Scientist: How can a small helical binder grip a surface that mixes greasy side chains, charges and exposed loop backbone? That is the problem at this site on a DUF4111 domain-containing protein from Bacillales.

Target: MLFGKVIKEVFKPIKNEYYMDSIMADINGAFEEIAENPVYYVLNLSRVLWYVRESVISSKKEAGEWTLHHFPSDYHSLIAQCLAKYRNELEDLNLDETMLFSYTEYMLKEIQCSNSEAASGKDER

Starting minibinder, 67 residues: MSEEAKKIVKEQFDAVEERYKNFDDVALLRALYKQLKSQYPEEVIKAAYEVMKEKFPEKVKNKEDLE

Modelled complex:
Amino acid sequence: MLFGKVIKEVFKPIKNEYYMDSIMADINGAFEEIAENPVYYVLNLSRVLWYVRESVISSKKEAGEWTLHHFPSDYHSLIAQCLAKYRNELEDLNLDETMLFSYTEYMLKEIQCSNSEAASGKDER
Amino acid sequence: MSEEAKKIVKEQFDAVEERYKNFDDVALLRALYKQLKSQYPEEVIKAAYEVMKEKFPEKVKNKEDLE
């Protein structure tokens, strides 16, 4: 019956640190793997950035849509193709590997910057 | 693992599931699993794993899916 007493507590909401660790694992190795799996990494990088900036827990589809509407046109085609492929609305991707690496570098820098600002609060220099 | 224990854990998952739009997302399930491991004894964790397998059989087939 000790087991039953322990379970009587309500499972708590997922703490930020556990979710952050989980989605960061999904983008580990992105530079090495994005050319072979662009849809997965493009959308997961979007998901991590949205969570870090706004604490939104989202699907990969929702995160891609967020990024598509919030970033300059430089990456619009890349993100839109990955979304269309994810939805089974596009048969073949037409992506340049240089663009994929550029996107990865850009998104990782944005994620790192957002993490620093979140840790420091409003009046961060 | 008693059937009563699994029923209680399943009820707790139903409550957590209402909080998240995409609870069948492996990233959420991994995060929850790791959090439960820090909070509850192993018997609760075994029940949680079995419940995850029952509720999300396409996403959770073995423990490696939750690593």

Colleague: The structures and outcomes here are all computed, and none is measured. Binder helix 1 lies along the target loop bearing F11 and I14, while helix 2 reaches target Y18, Y19, S22 and D26. Each step is compared with the parent, the best design so far.

Scientist: Would R19→H + Y20→F + R30→Y + L36→V mature affinity?

Colleague: No, predicted affinity erodes sharply, and no reliable pose emerges. In the parent, R19 rests on target P13 and L36 on F11. Y20 hydrogen-bonds to target I14's backbone, and R30 bonds to target S22 and pairs with D26. Losing Y20's hydroxyl and R30's charge could matter, but these substitutions cannot be separated.

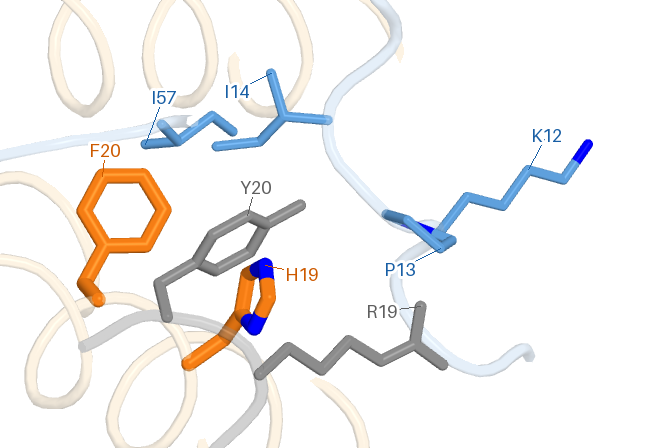
R19→H + Y20→F laid onto the parent's pose near target P13, I14 and I57, with old side chains gray, new ones orange and target residues blue. The close-ups each come from a single predicted structure, whose polar contacts are dashed; the description keeps to bonds found in a majority of the models.

Scientist: After D25→Y + Q35→E, how well does it bind?

Colleague: Probably far less well, with no dependable pose. Tyrosine cannot keep D25's salt bridge to target R47. Q35 hydrogen-bonds to the backbone of target P13 and K15, and glutamate lacks its amide donor. Either loss might be responsible.

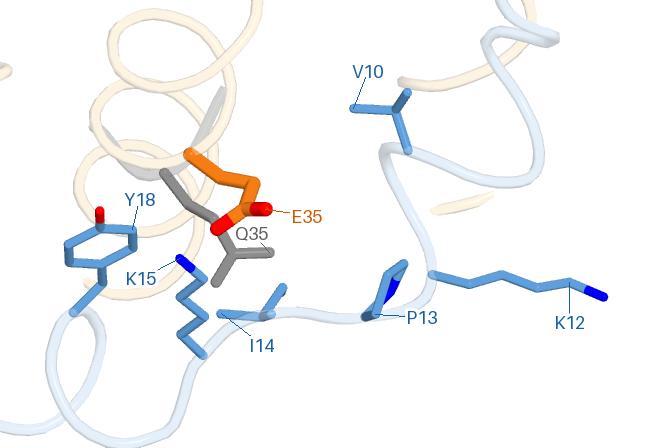
Q35→E beside target P13, I14, K15 and Y18.

Scientist: How does R30→Y + A31→L look for binding?

Colleague: Poor: predicted binding deteriorates greatly, and the pose is uncertain. R30's salt bridge cannot survive, and leucine may crowd the spot where little A31 fits against target Y18 and Y19.

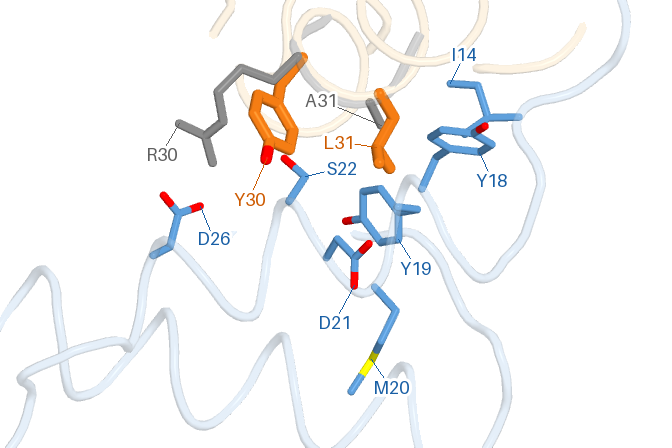
R30→Y + A31→L laid onto the parent's pose near target Y18, Y19, S22 and D26.

Scientist: Where does A15→L + Q39→E stand relative to the parent?

Colleague: Ahead in the predictions, so it becomes the parent. L15 grazes target V10, where alanine had no lasting contact. Q39 brushed target K12, and E39 brushes both K12 and K15. An acid plausibly suits those lysines, though such light contacts explain little.

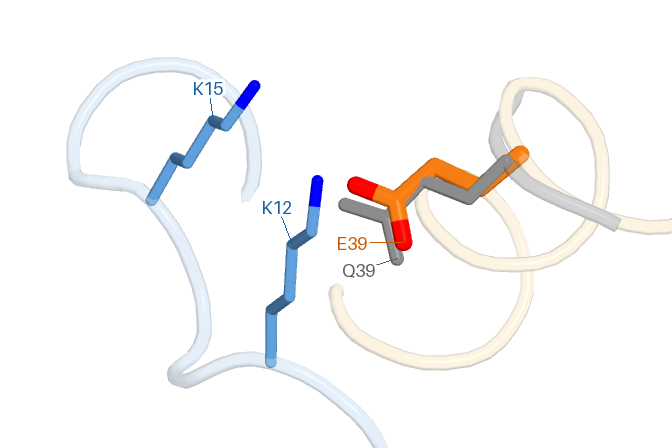
Q39→E beside target K12 and K15.

Scientist: Does Y20→M + D25→F sacrifice binding strength?

Colleague: Yes, much predicted strength is sacrificed, and no trustworthy pose remains. Y20 bonded to target I14 and nestled against I14 and I57, while D25 paired with target R47. Neither greasy replacement can reproduce those polar links.

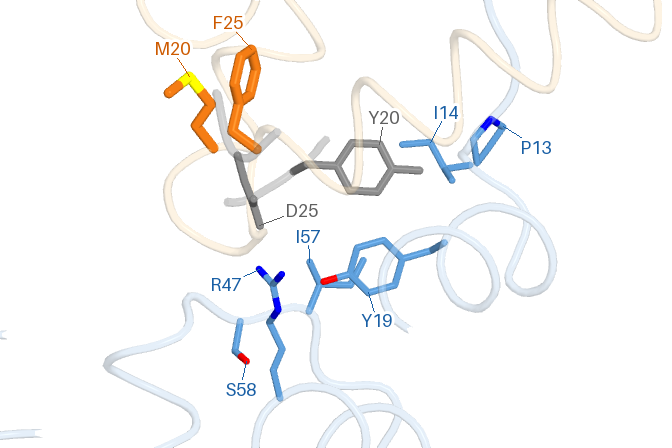
Y20→M + D25→F laid onto the parent's pose near target I14, R47 and I57.

Scientist: With E4→M + L28→P + S38→L + V44→I, would it hold on more firmly?

Colleague: No, it is expected to hold far less firmly. L28 sat against target Y19 and I57, whereas P28 only skims I14 and Y19, and proline may distort helix 2. L38 still meets target Y18 but loses serine's hydrogen bond. Position 4 stays off the target, and position 44 loses its faint contacts.

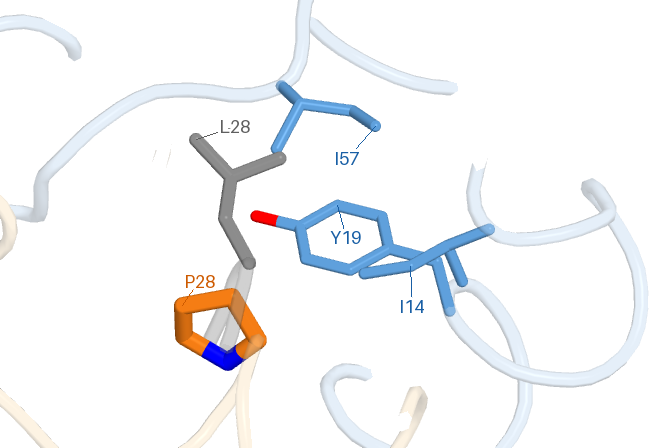
L28→P beside target I14, Y19 and I57.

Scientist: Is K7→R + F13→L + L28→I + E67→Q an affinity-maturing change?

Colleague: Yes, modelled affinity improves, and this becomes the parent. The pose shifts, with I28 meeting target I14 and Y19 where leucine met Y19 and I57. Binder D24 gains contacts with target S59 and K60. L13 gives up phenylalanine's contact with target F11, and positions 7 and 67 make no steady contact. The branched isoleucine may seat better, but this step does not isolate it.

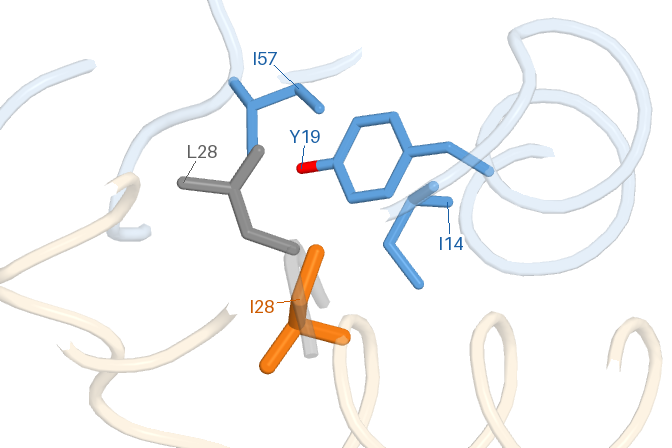
L28→I beside target I14, Y19 and I57.

Scientist: How well does it bind after R30→K + L32→Y + K34→F + S38→L?

Colleague: Probably much less well, in a shifted pose. K30 keeps the salt bridge to target D26 and the bond to S22's backbone, but loses the bond to its side chain. F34 trades a salt bridge with target D21 for packing on Y18, and L38 cannot hydrogen-bond to that tyrosine. Y32 stays on target I14. The polar losses may add up.

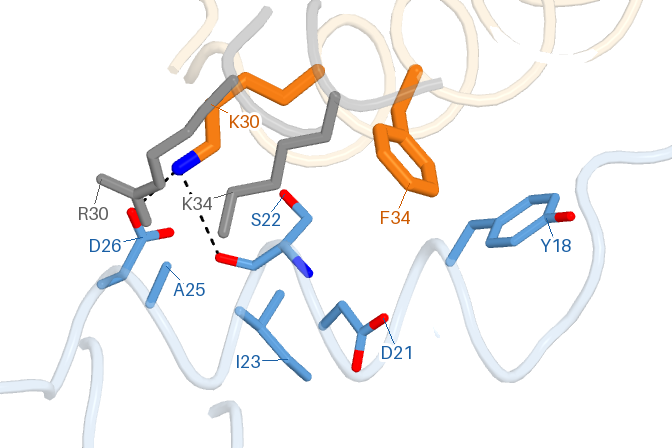
R30→K + K34→F beside target Y18, D21, S22 and D26.

Scientist: And how does L15→F + N22→Q + A31→R + L32→A look?

Colleague: Very poor in the predictions, with no settled pose. In the parent, A31 lies against target Y19 and L32 against I14, so arginine may crowd one spot while alanine hollows out the other. N22's hydrogen bond to target E62 and L15's light touch on P13 are also at stake.

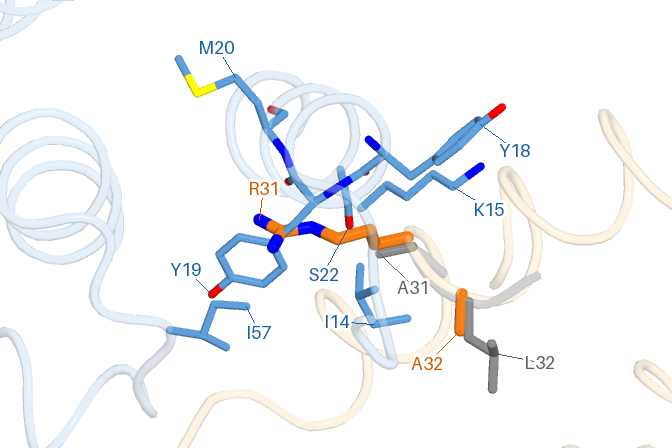
A31→R + L32→A laid onto the parent's pose near target I14, Y18 and Y19.

Scientist: Where does Q12→N + Y20→Q + K34→G + E39→L stand?

Colleague: Far behind the parent, as modelled, and the pose moves. Y20's packing on target P13 and I57 dwindles to glancing contacts. The salt bridges from K34 to target D21 and from E39 to target K15 vanish, and glycine may loosen the helix. N12 adds only faint contact with target I7 and F11.

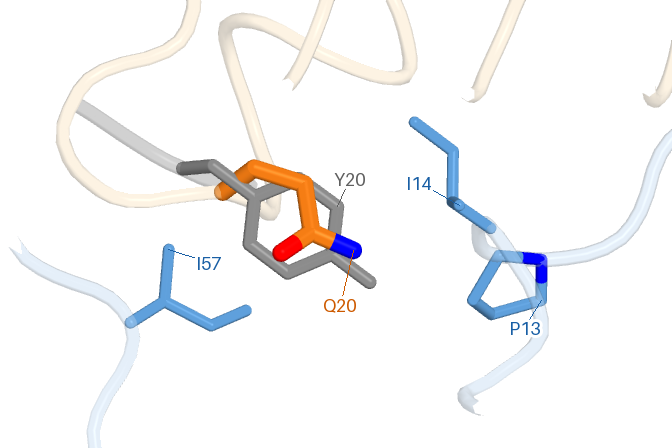
Y20→Q near target P13, I14 and I57, with the old binder laid onto the new pose.

Scientist: Does E11→M + R19→K cost binding strength?

Colleague: Yes, predicted strength falls. M11 gains contact with target F11, but K19 loses arginine's hold on P13, and binder K34 parts from target D21. The added greasy contact apparently does not compensate.

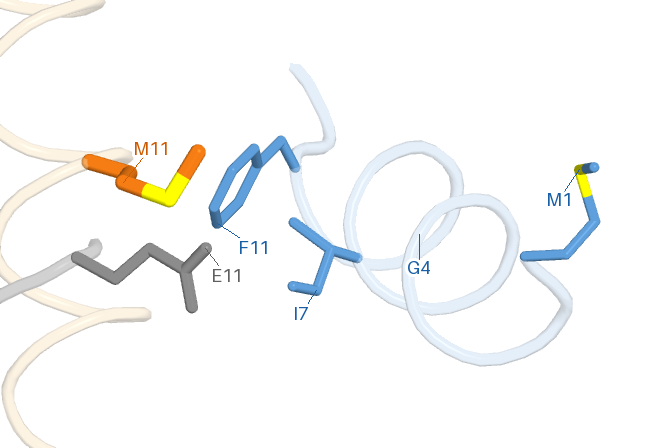
E11→M beside target I7 and F11.

Scientist: Would D24→H + R30→T give a firmer hold?

Colleague: No, the predicted hold is far weaker, with no credible pose. D24 hydrogen-bonded to target Y86 and the backbone of K60 and K61, which histidine may not reproduce. Threonine is short and uncharged, so it cannot replace R30's salt bridge to target D26.

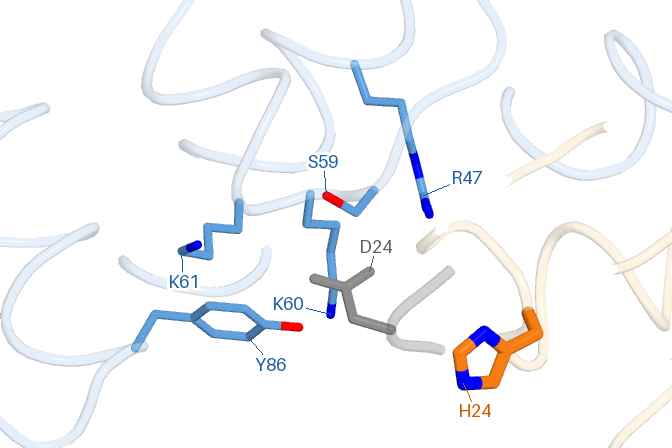
D24→H laid onto the parent's pose near target S59, K60, K61 and Y86.

Scientist: Would D24→W + K34→N mature affinity?

Colleague: Yes, predicted affinity rises, and both substitutions carry forward. W24 has none of aspartate's steady contacts, and N34 exchanges the salt bridge with target D21 for packing on Y18. The pose shifts, however, letting binder Q12 and Y20 hydrogen-bond to the backbone of target F11 and I14, respectively. That reseating may explain the gain, and it suggests D24's network is dispensable.

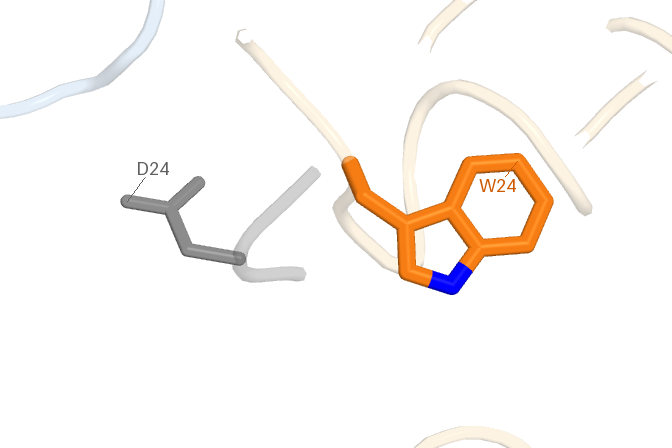
D24→W with the old binder laid onto the new pose, where no target residue is close enough to be drawn.

Scientist: After Q12→N + K59→Y, how well does it bind?

Colleague: Probably about as well as before, so the parent stays. Q12 bonded to the backbone of target K8, V10 and F11, while the shorter N12 reaches only V10. New contacts, including binder L13 on target F11 and binder E39 with target K12, may compensate. Position 59 stays off the target.

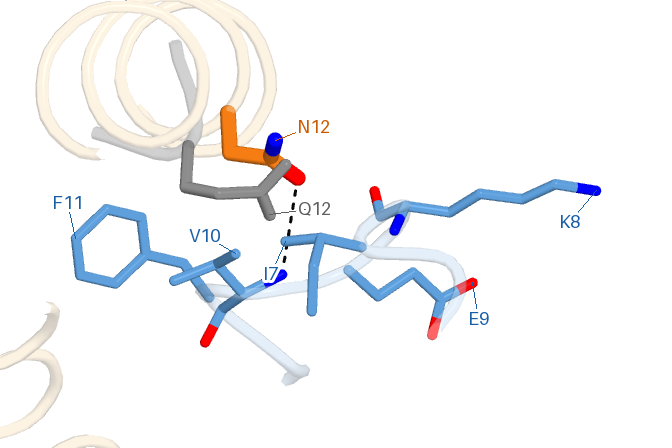
Q12→N beside target K8, V10 and F11.

Scientist: How does Q12→A + L32→I look for binding?

Colleague: Poor; computed binding declines. A12 touches target F11 but makes none of glutamine's hydrogen bonds. I32 keeps target I14 but loses F11, as does binder Y40. Both substitutions could be loosening the grip on that loop.

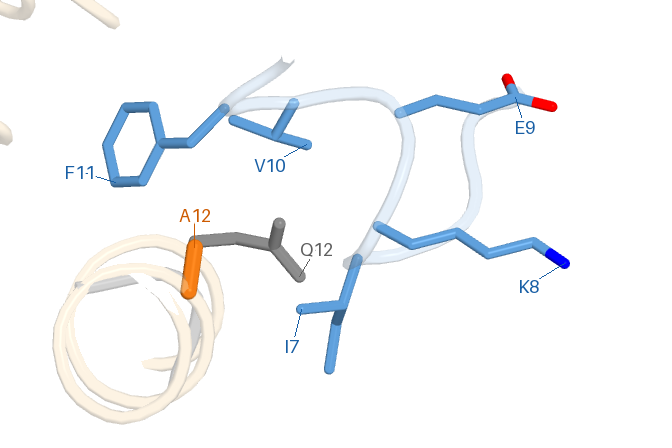
Q12→A beside target K8, V10 and F11.

Scientist: Where does K6→R + I28→L stand against the parent?

Colleague: Far behind in the predictions. Position 6 makes no steady contact either way, and L28 meets target I14 and Y19 just as isoleucine did. Yet the pose shifts, and binder Q12 loses its bond to target F11. Since the earlier set containing L28→I improved, side-chain shape here may govern how the binder sits, though neither step changes it alone.

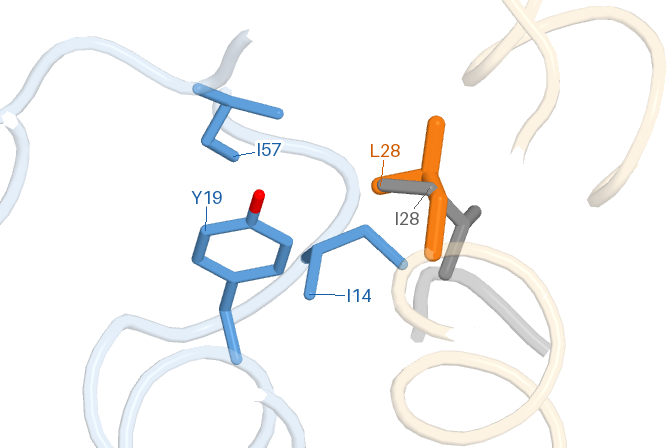
I28→L beside target I14, Y19 and I57.

Scientist: Does Q12→Y + Y20→G + Q35→M + S38→Y sacrifice binding strength?

Colleague: Yes, the predicted loss is large, and the pose moves. G20 abandons target I14. M35 still packs but loses glutamine's bonds to the backbone of target K12, P13 and K15. Y38 touches target Y18 without serine's hydrogen bond, and Y12 swaps glutamine's backbone bonds for a bond to target K12. Packing seems a poor replacement for this polar network.

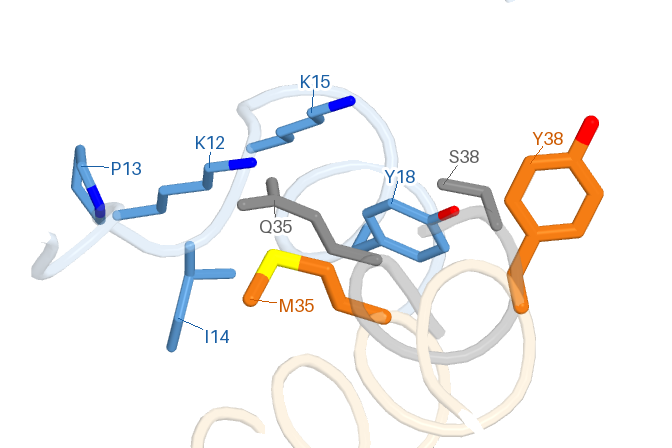
Q35→M + S38→Y beside target K12, P13, K15 and Y18.

Scientist: Which design comes out best overall?

Colleague: The one carrying K7→R + F13→L + A15→L + D24→W + L28→I + K34→N + Q39→E + E67→Q. It is predicted to bind far better than the start, with a confidently modelled interface.

Final sequence: MSEEAKRIVKEQLDLVEERYKNFWDVAILRALYNQLKSEYPEEVIKAAYEVMKEKFPEKVKNKEDLQ

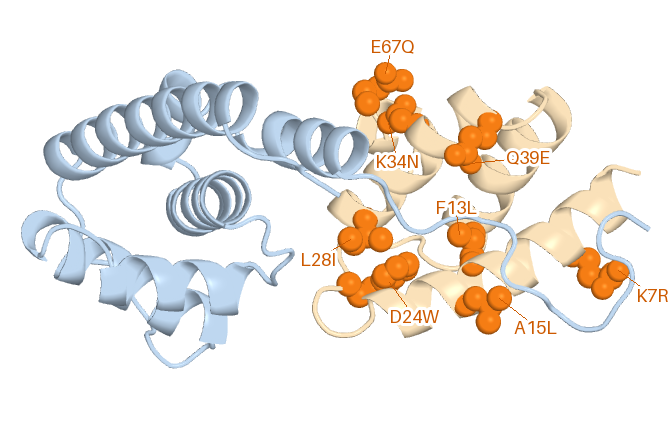
The whole final complex, with the target pale blue, the binder pale orange and side chains that differ from the start as orange spheres.

Scientist: So what does this target want from a binder?

Colleague: The predictions favor a greasy seat ringed by well-placed hydrogen bonds. Binder V9, V16, L32, L36 and Y40 surround target F11, while I28, a small A31 and L32 cover target I14. Isoleucine looks preferable to leucine at 28. Binder Q35 and Y20 bond to the target's loop backbone, as does an amide at 12, where asparagine can be tolerated. Binder R30 engages target S22 and D26, D25 pairs with target R47, and S38 bonds to target Y18.

The predictions discourage stripping those polar groups, enlarging position 31 or putting proline in helix 2. Replacing Y20 or R30 always accompanies a large predicted loss, but every step combines substitutions, so each single-position preference remains an inference.